# Mutating an antibody Fv against a Bacteroidota transcriptional regulator

The target is a transcriptional regulator from Bacteroidota, possibly a single domain of it: MKLVIVTAVEEFQKDVLKLFKNSNIQNFSSSDIDGHKNSAPVLMASSWFPGEKFGNESRLFFSFTNDENIDVLFLQIKEFNNQLETNNPIKAVVVPIEKFI

The starting Fv, with heavy (H:) and light (L:) chains each numbered sequentially and target residues left unprefixed: VH: EVQLQESGPSLVKPSQTLSLTCSVTGDSDDLLFWSWIRKFPGNKLEYMGYINKNGKTNYHPSLKSRISITRDTSKNQYYLQLNSVTTEDTATYYCARPGLEYWGQGTSVTVSS VL: DIVLTQSPATLSVTPGDSVSLSCRASQSIDQFLHWYQQKSHESPRLLIKYAKYLQSGIPSRFSGSGSGTDFTLSINSVETEDFGMYFCQQSDSKLYTFGGGTKLEIK

Backbone model:
């Protein structure tokens, strides 16, 4: 079991929900977040937090799930970003879980 | 559920413009991109191009000089125009989102004098 | 363009046979390869996404394998409803391409 975190601009909220469903990720949590980036958008870290402060237009999604679901999710996100050609691609990270209760 | 239905003429004369409409019903106002695909006689499929939700298009290089894909978001309609058609453009035309389960039923178009 | 080459062009079999259909890509497409079935007068039906993930409602006798350039669709014990055209399609590039198809027909 691992933690997957997905961030996206608000306009992609329904898309993320569909990507989760198609990946068999049935249980997840989400929250509104503010995306911040500097004036140099080529930095990898800045692209992880999409949007502008004034937009307040991002969501964070997370789930505890298995590797197969995560693999499918990442393939779908890569395909989605490639086809949409947006300045605010969907971002995801997988984190191993050291402890939980 | 999203439903796609193609409409347009079944016969077009050479050198004319083929114009097709894809009508989308269901909850589609927040979705992604829409594609046009055609199947030639002999069962060969060709991905013609797409338009995404931001209005950006990408076309098959062999069609780039004569294809146009547009949309009217107020009508939930997506359009294909193919200029200067020849008999080699005779095909069944589909609107679709490849990689998803949603394809239209297809519309057969014959280019003939 | 990423060219997908399907082989064989036609595969004649008896119901109950097990078969494999090949799709080879002109460059690595990782796992971004999908399989479709199309029967006469029907729209294509998605069978398998990302080389190996069987779609909901598709019988378990269908399976997919491969990565990179070489991909296989396998049908274990072909049934009469399985006859038709099979296409592979890649989504690694912005413009999708399809293979030329394999016709699965009754011997």
């Amino acid at each position: 079991m691992k933690l997957v975190i997905v961030t996206a601009v608000e306009e992609f909220q329904k898309d993320v929900l569909k990507l989760f469903k198609n990946s068999n990720i049935q249980n997840f949590s989400s929250s509104d977040i503010d995306g911040h980036k500097n004036s140099a958008p080529v930095l990898m870290a800045s692209s992880w937090f999409p949007g502008e402060k004034f937009g307040n237009e991002s969501r964070l999604f997370f789930s505890f799930t298995n590797d197969e679901n995560i693999d499918v999710l990442f393939l779908q996100i890569k395909e989605f970003n490639n086809q949409l050609e947006t300045n605010n691609p969907i971002k995801a990270v997988v984190v191993p879980i050291e402890k939980f209760i | 559920e999203v439903q796609l239905q193609e409409s347009g003429p079944s016969l077009v004369k050479p050198s004319q413009t083929l114009s097709l409409t894809c009508s989308v019903t269901g909850d589609s106002d927040d979705l992604l991109f829409w594609s046009w695909i055609r199947k030639f006689p002999g069962n060969k499929l060709e991905y013609m191009g797409y338009i995404n939700k931001n209005g950006k298009t990408n076309y098959h290089p062999s069609l780039k000089s004569r294809i146009s894909i547009t949309r009217d978001t107020s009508k939930n309609q997506y359009y294909l125009q193919l200029n200067s058609v020849t008999t080699e453009d005779t095909a069944t035309y589909y609107c679709a989102r490849p990689g998803l389960e949603y394809w239209g039923q297809g519309t057969s178009v014959t280019v003939s004098s | 363009d990423i060219v997908l080459t399907q082989s064989p062009a036609t595969l004649s079999v008896t119901p109950g046979d097990s078969v494999s259909l090949s799709c080879r890509a002109s460059q690595s497409i990782d796992q971004f390869l999908h399989w479709y079935q199309q029967k006469s007068h029907e729209s294509p039906r998605l069978l398998i996404k990302y080389a190996k993930y069987l779609q909901s409602g598709i019988p378990s006798r269908f399976s997919g394998s491969g990565s990179g350039t070489d991909f296989t669709l396998s049908i274990n014990s072909v049934e009469t409803e399985d006859f038709g055209m099979y296409f592979c399609q890649q989504s690694d590039s912005k413009l999708y391409t399809f293979g030329g198809g394999t016709k699965l027909e009754i011997k």

Every structure and outcome here comes from prediction, and nothing has been measured.

## H:Y102R and L:Y53D

In the starting design, our first parent, H:Y102 has no steady target contact, while L:Y53 lies against E68 and V72. The mutant ranks far lower and yields no reliable model of the complex. An aspartate beside the acidic E68 and D71 may be repelled, but the arginine could also be responsible.

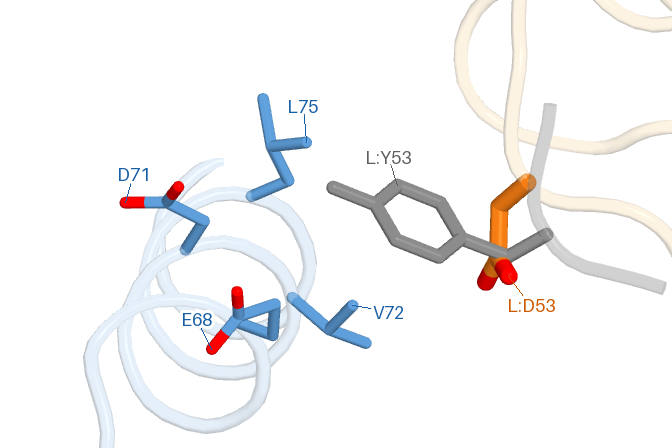
L:Y53D near E68, D71, V72 and L75, with the old side chain gray, the new one orange and target residues blue. These views use one predicted model apiece and draw its polar contacts as dashes; only those that persist from model to model count as bonds in the text.

## H:L32I and L:Y50R

H:L32 rests on F80, and L:Y50 covers L75, Q76 and E79, hydrogen-bonding to the last. This pair also ranks far below the parent, with no trustworthy pose. Losing a tyrosine that both covers the helix and bonds to it is a plausible cause, though the isoleucine is never tested separately.

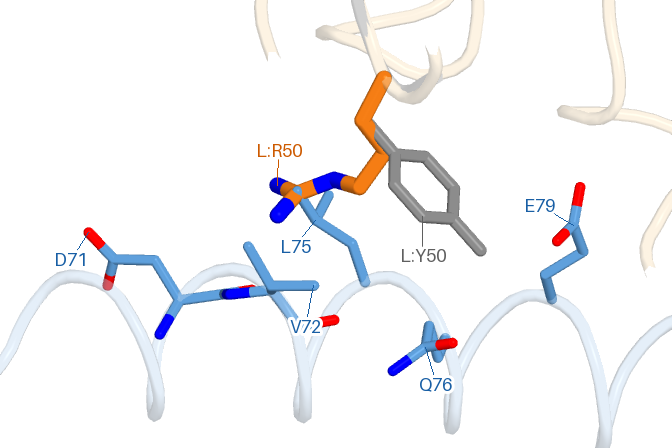
L:Y50R laid onto the parent's pose, near L75, Q76 and E79.

## H:D30E and H:Y102F

H:D30 sits against K14, and H:Y102 makes no lasting contact. The ranking barely moves, so the parent stays. H:E30 bonds to K18 through its backbone, H:F102 remains uninvolved, and H:N52 loses touch with L84. Both mutations preserve much of the original chemistry, which may explain the tolerance.

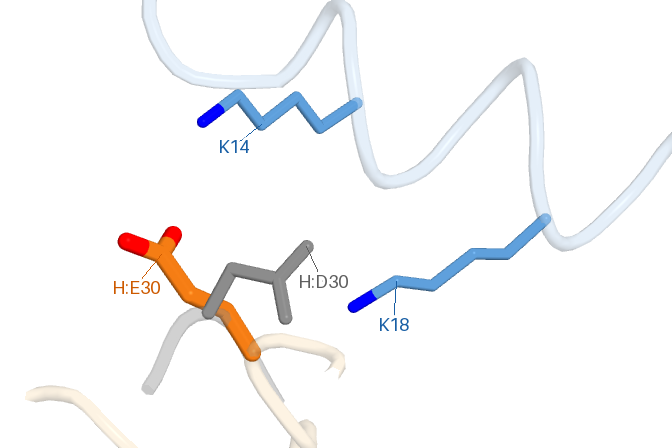
H:D30E with K14 and K18, the parent laid onto the new pose.

## H:L100F and L:S91T

H:L100 has no stable contact, whereas L:S91 touches and hydrogen-bonds to E79. The mutant ranks level with the parent. H:F100 only grazes E79, and L:T91 keeps the hydrogen bond, as expected when one small hydroxyl side chain replaces another.

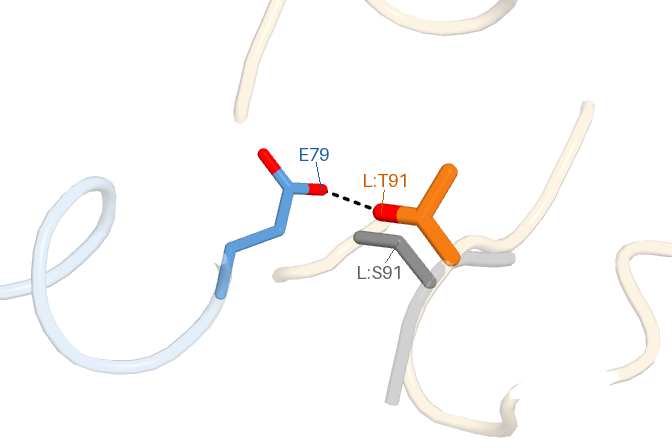
L:S91T beside E79.

## H:L32H and L:F32M

Here the mutations replace H:L32, on F80, and L:F32, on L75 and K78. Again the rank is about the same. H:H32 hydrogen-bonds to D15 and meets F80 and L84, while L:M32 adds E79 to the old contacts. A richer set of contacts does not by itself make a better design.

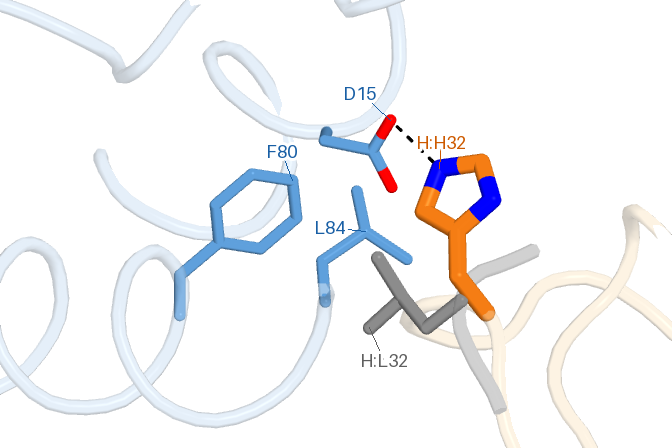
H:L32H among D15, F80 and L84.

## H:L32Y and H:N58T

H:L32 contacts F80, and H:N58 just brushes E85. No real change in rank follows. H:Y32 leaves F80 and only skims D15 and K18, and H:T58 holds no steady contact. The leucine's contact with F80 therefore seems dispensable.

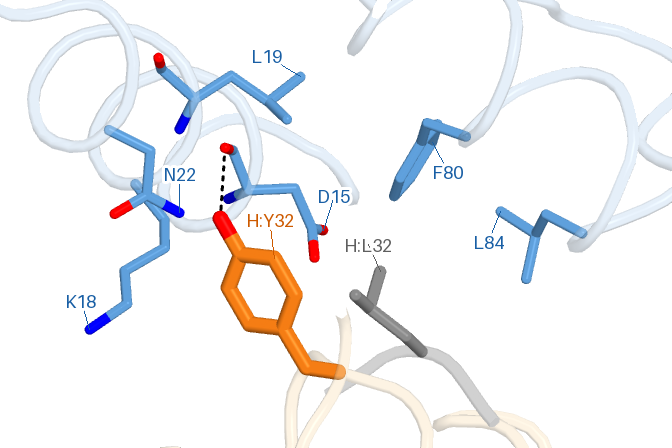
H:L32Y with D15, K18 and F80.

## H:N58G and L:Y53R

H:N58 is marginal at E85, while L:Y53 spans E68 and V72. The mutant ranks alongside the parent. H:G58 is out of contact, and L:R53 keeps V72 but forms no salt bridge with the nearby acids. At Q83, L:K94 gains a contact as H:Y50 and L:Y96 lose theirs. Opposite charges can be neighbors without pairing.

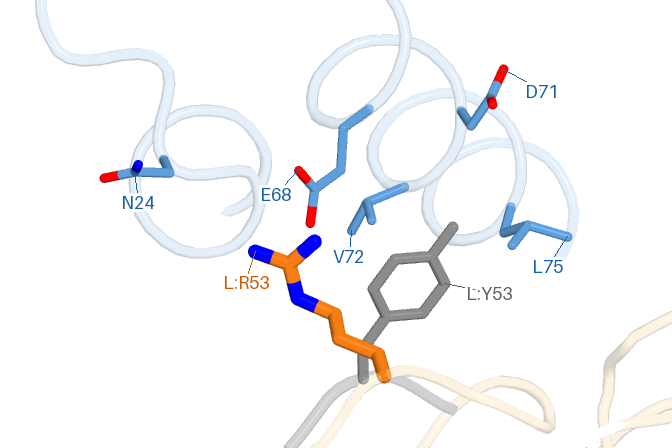
L:Y53R near E68, D71 and V72.

## L:Y53F and L:S93N

L:Y53 lies on E68 and V72, and L:S93 lightly touches N82 and Q83. The result is another near tie. L:F53 keeps both contacts, suggesting that the tyrosine hydroxyl matters little here. L:N93 only brushes Q83, and H:Y50 loses its bond to that residue's backbone.

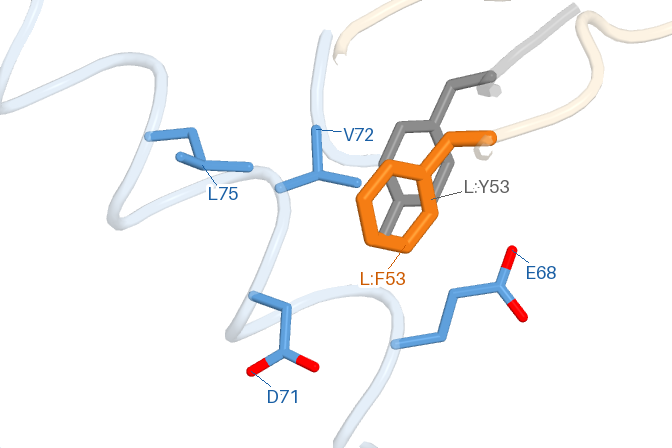
L:Y53F beside E68 and V72.

## L:Y53H and L:S93Y

The same positions change, one from its seat on E68 and V72, the other from the fringe of N82 and Q83. The rank holds steady. L:H53 hydrogen-bonds to D71 and retains V72, while L:Y93 scarcely reaches Q83, and the H:Y50 bond again disappears. Every tolerated replacement for L:Y53 still covers V72, which may be the position's main job.

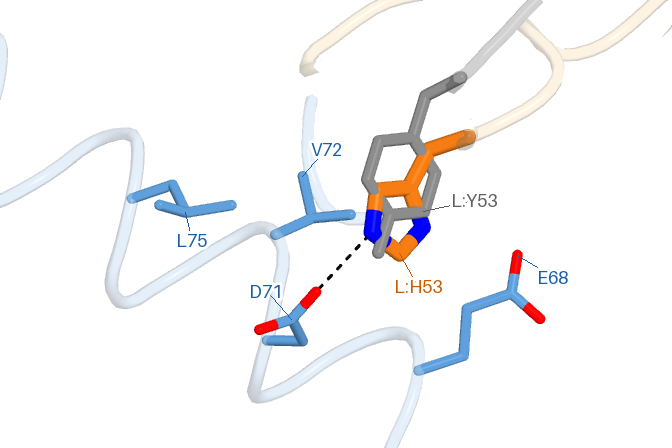
L:Y53H with E68, D71 and V72.

## H:L31H and H:N52H

H:L31 grazes D15, and H:N52 leans on L84. This mutant ranks higher and becomes the parent. H:H31 has no steady contact, but H:H52 lies against F12 and L84 and hydrogen-bonds to D15. Nearby, H:F33 gains F80, H:N54 bonds to E11 and H:K56 reaches L84. A histidine ring can serve both greasy and acidic neighbors, so H:H52 is the likelier contributor, though the pair is not separated.

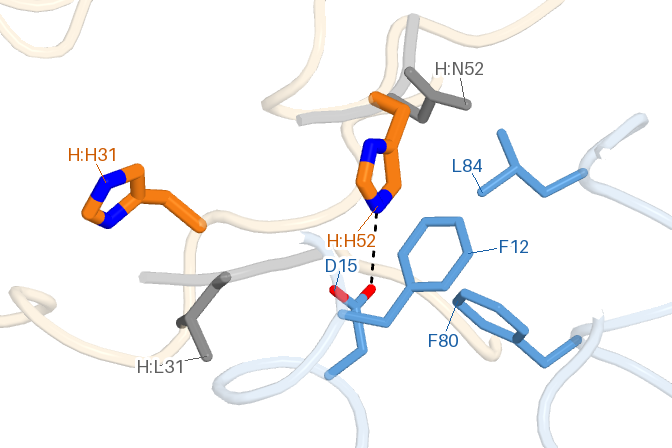
H:N52H and H:L31H near F12, D15, F80 and L84, the old binder laid onto the new pose.

## H:R97D, L:S91R and L:K94S

H:R97 sits near the similarly charged K18, L:S91 bonds to E79, and L:K94 forms a salt bridge with E85. Together the mutations leave the rank about where it was, and none is kept. H:D97 removes the charge conflict without finding a partner. L:R91 makes a salt bridge with E79, while L:S94 gives up E85 and bonds to Q83 through its backbone. L:F32 and L:Y50 no longer press on E79, so gains and losses may cancel.

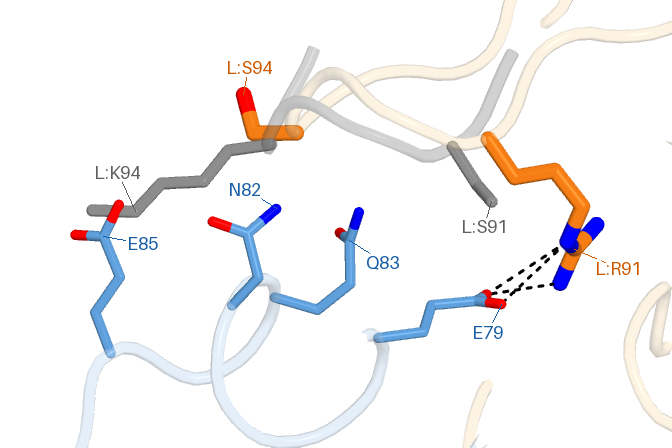
L:S91R and L:K94S with E79, N82, Q83 and E85.

## H:K56Q, L:F32Y and L:D92G

H:K56 touches L84 and bonds to the E85 backbone. L:F32 covers L75, K78 and E79, and the backbone of L:D92 bonds to N82. The triple mutant ranks above the parent and replaces it. H:Q56 keeps the lysine's contacts and also settles against E85. L:Y32 stays on L75 and E79, adding a hydrogen bond to the L75 backbone, while L:G92 barely meets N82. The new hydroxyl may help, as may removing an acid near E79, but the credit cannot be divided.

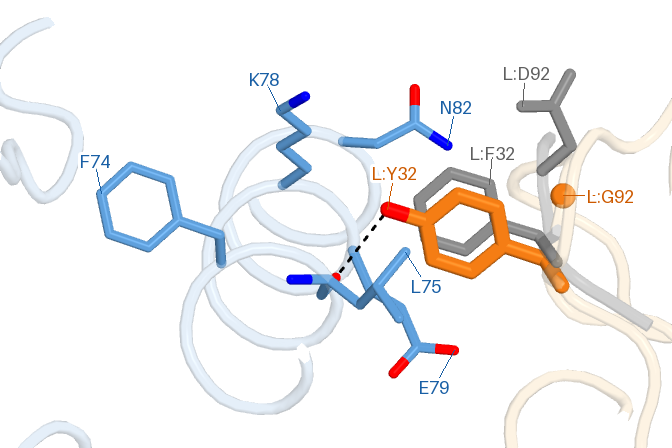
L:F32Y and L:D92G near L75, K78, E79 and N82.

## H:N58R and H:P98D

H:N58 now has no steady contact, and H:P98 rests against K18. The mutant ranks higher, and both mutations are carried forward. H:R58 lies along Q83 and bonds to its backbone, which the shorter threonine and glycine did not do. H:D98 forms a salt bridge with K18, H:H31 also bonds to that lysine, and H:R97 no longer crowds it. L:K94 loses its E85 salt bridge but bonds to the N82 backbone. Longer reach and better charge matching could both contribute.

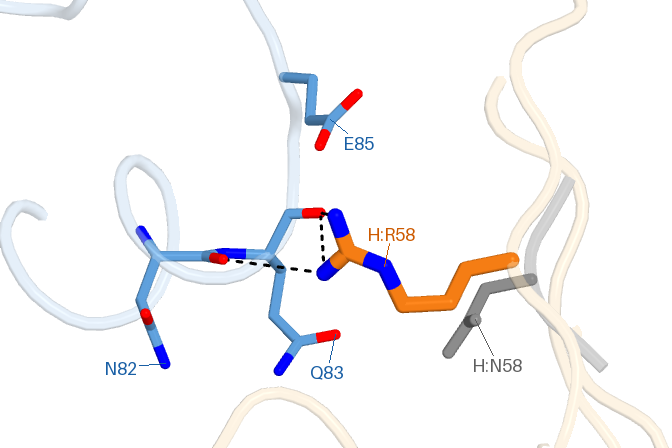
H:N58R beside N82, Q83 and E85.

## H:K53S and L:S91T

H:K53 lies close to another positive charge, K14, and L:S91 bonds to E79. The ranking is essentially unchanged, so the parent stays. H:S53 makes no steady contact, H:D30 gains a salt bridge with K14, and L:T91 preserves the bond to E79. The contacts do not explain why this better charge arrangement earns nothing.

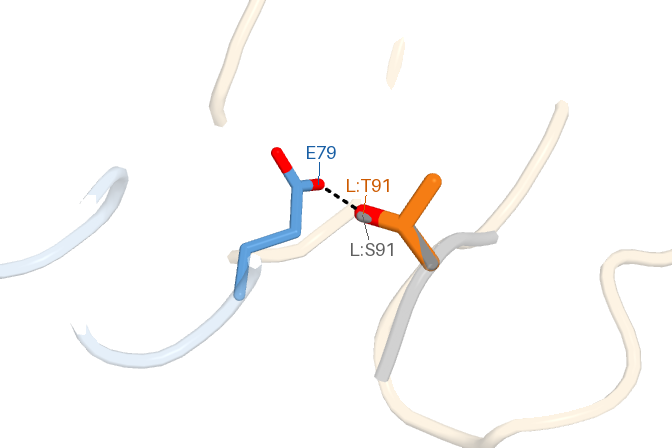
L:S91T next to E79.

## H:Y50L and L:H34L

H:Y50 hydrogen-bonds to the Q83 backbone, and L:H34 just touches E79. This mutant ranks lower. H:L50 only brushes Q83, and L:L34 has no steady contact. H:Q56 also lets go of E85, although L:D30 gains a salt bridge with K78. Leucine cannot make the tyrosine's bond, but earlier mutants lost that bond without falling. The cost may instead come from losing the ring's support for its neighbors, or from L:H34L.

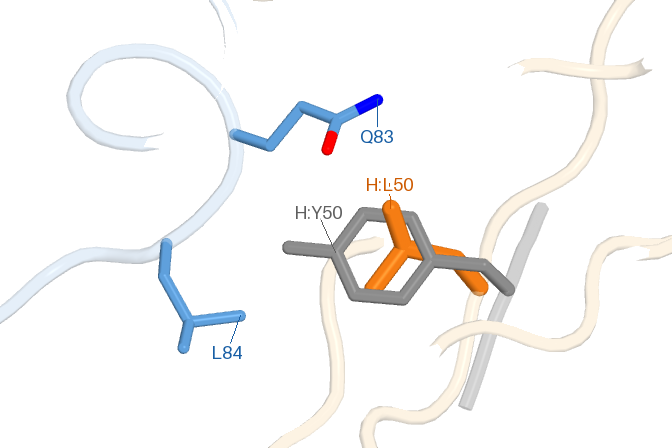
H:Y50L near Q83 and L84.

## H:K53S and H:E101Q

H:K53 is near K14, and H:E101 forms a salt bridge with K18. Mutant and parent rank about equally. H:S53 again has no lasting contact, H:Q101 only grazes N22, and H:R97 is back near K18. H:D98 is still available to pair with K18, which may make a second acid unnecessary.

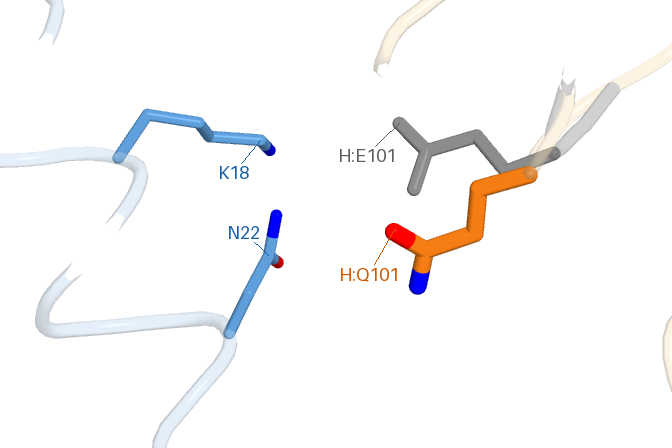
H:E101Q with K18 and N22.

## L:Q31L and L:S91T

L:Q31 lies on L75, and L:S91 bonds to E79. The rank shows no clear shift. L:L31 and L:T91 reproduce those contacts, while H:R97 again approaches K18. A more hydrophobic partner for L75 brings no evident benefit here.

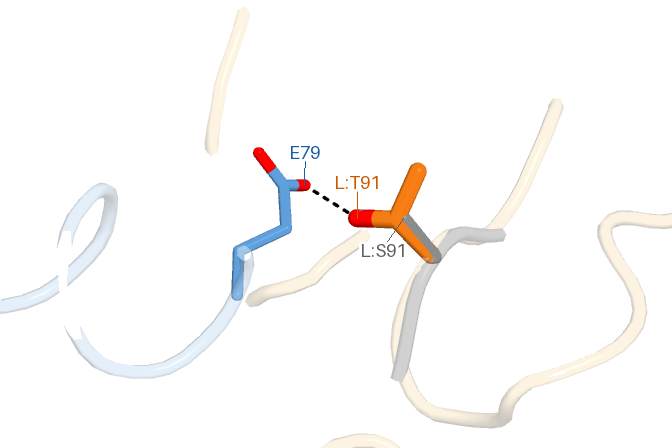
L:S91T and its neighbor E79.

## H:L32Y, H:F33Q and L:S91T

In this parent, H:L32 rests on K14 and D15, H:F33 on F80 and L84, and L:S91 bonds to E79. The mutant falls below the parent. H:Y32 shifts to K18 and F80, H:Q33 barely reaches Q83, and L:T91 keeps its bond. The H:H52 bond to D15 and the H:N54 bond to E11 both vanish, although H:K53 pairs with D15. Since H:L32Y and L:S91T appeared in level-ranking mutants, suspicion falls on replacing the phenylalanine that covers a hydrophobic patch, though H:L32Y was tolerated in a different parent.

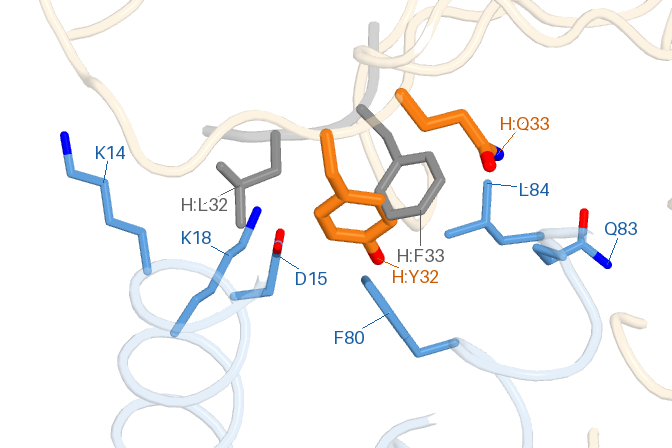
H:L32Y and H:F33Q among K14, D15, K18, F80, Q83 and L84.

## What this target wants from a binder

The best design carries H:L31H, H:N52H, H:K56Q, H:N58R, H:P98D, L:F32Y and L:D92G. It ranks far higher than the start, and its interface is predicted with confidence.

Its sequence is: VH: EVQLQESGPSLVKPSQTLSLTCSVTGDSDDHLFWSWIRKFPGNKLEYMGYIHKNGQTRYHPSLKSRISITRDTSKNQYYLQLNSVTTEDTATYYCARDGLEYWGQGTSVTVSS VL: DIVLTQSPATLSVTPGDSVSLSCRASQSIDQYLHWYQQKSHESPRLLIKYAKYLQSGIPSRFSGSGSGTDFTLSINSVETEDFGMYFCQQSGSKLYTFGGGTKLEIK

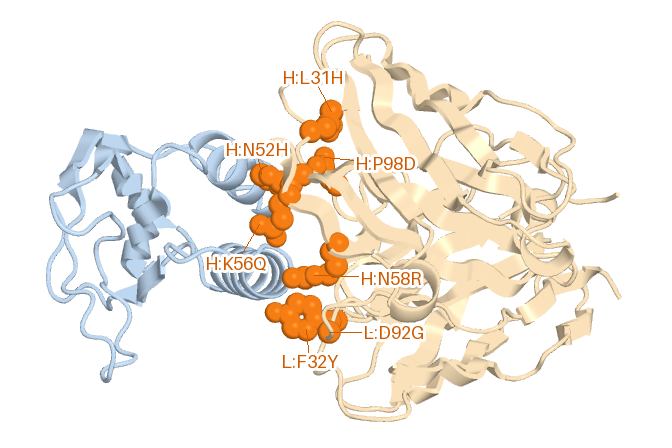
The final complex, with the target pale blue, the binder pale orange and side chains that differ from the start as orange spheres.

The predictions favor aromatic rings over the target's exposed hydrophobic residues, with polar groups to meet the acids and backbone alongside. In the heavy chain, that means H:F33 on F80 and L84, and H:H52 between L84 and D15. In the light chain, it means tyrosines at L:32 and L:50 on the helix bearing L75 and E79.

Around that core, the models favor an acid at H:98 facing K18, and long hydrogen-bonding side chains at H:58 and H:56 for the backbone of Q83 and E85. A small hydroxyl at L:91 suffices for E79, and L:53 accepts several side chains that cover V72. All the gains come from combined mutations, so individual contributions remain inferred.

The changes to avoid are those found in lower-ranking mutants, chiefly an acid at L:53 near E68 and D71, and loss of the rings at L:50, H:50 or H:33. Extra contacts or salt bridges often leave the predicted rank unchanged, so judge each alongside what its neighbors lose.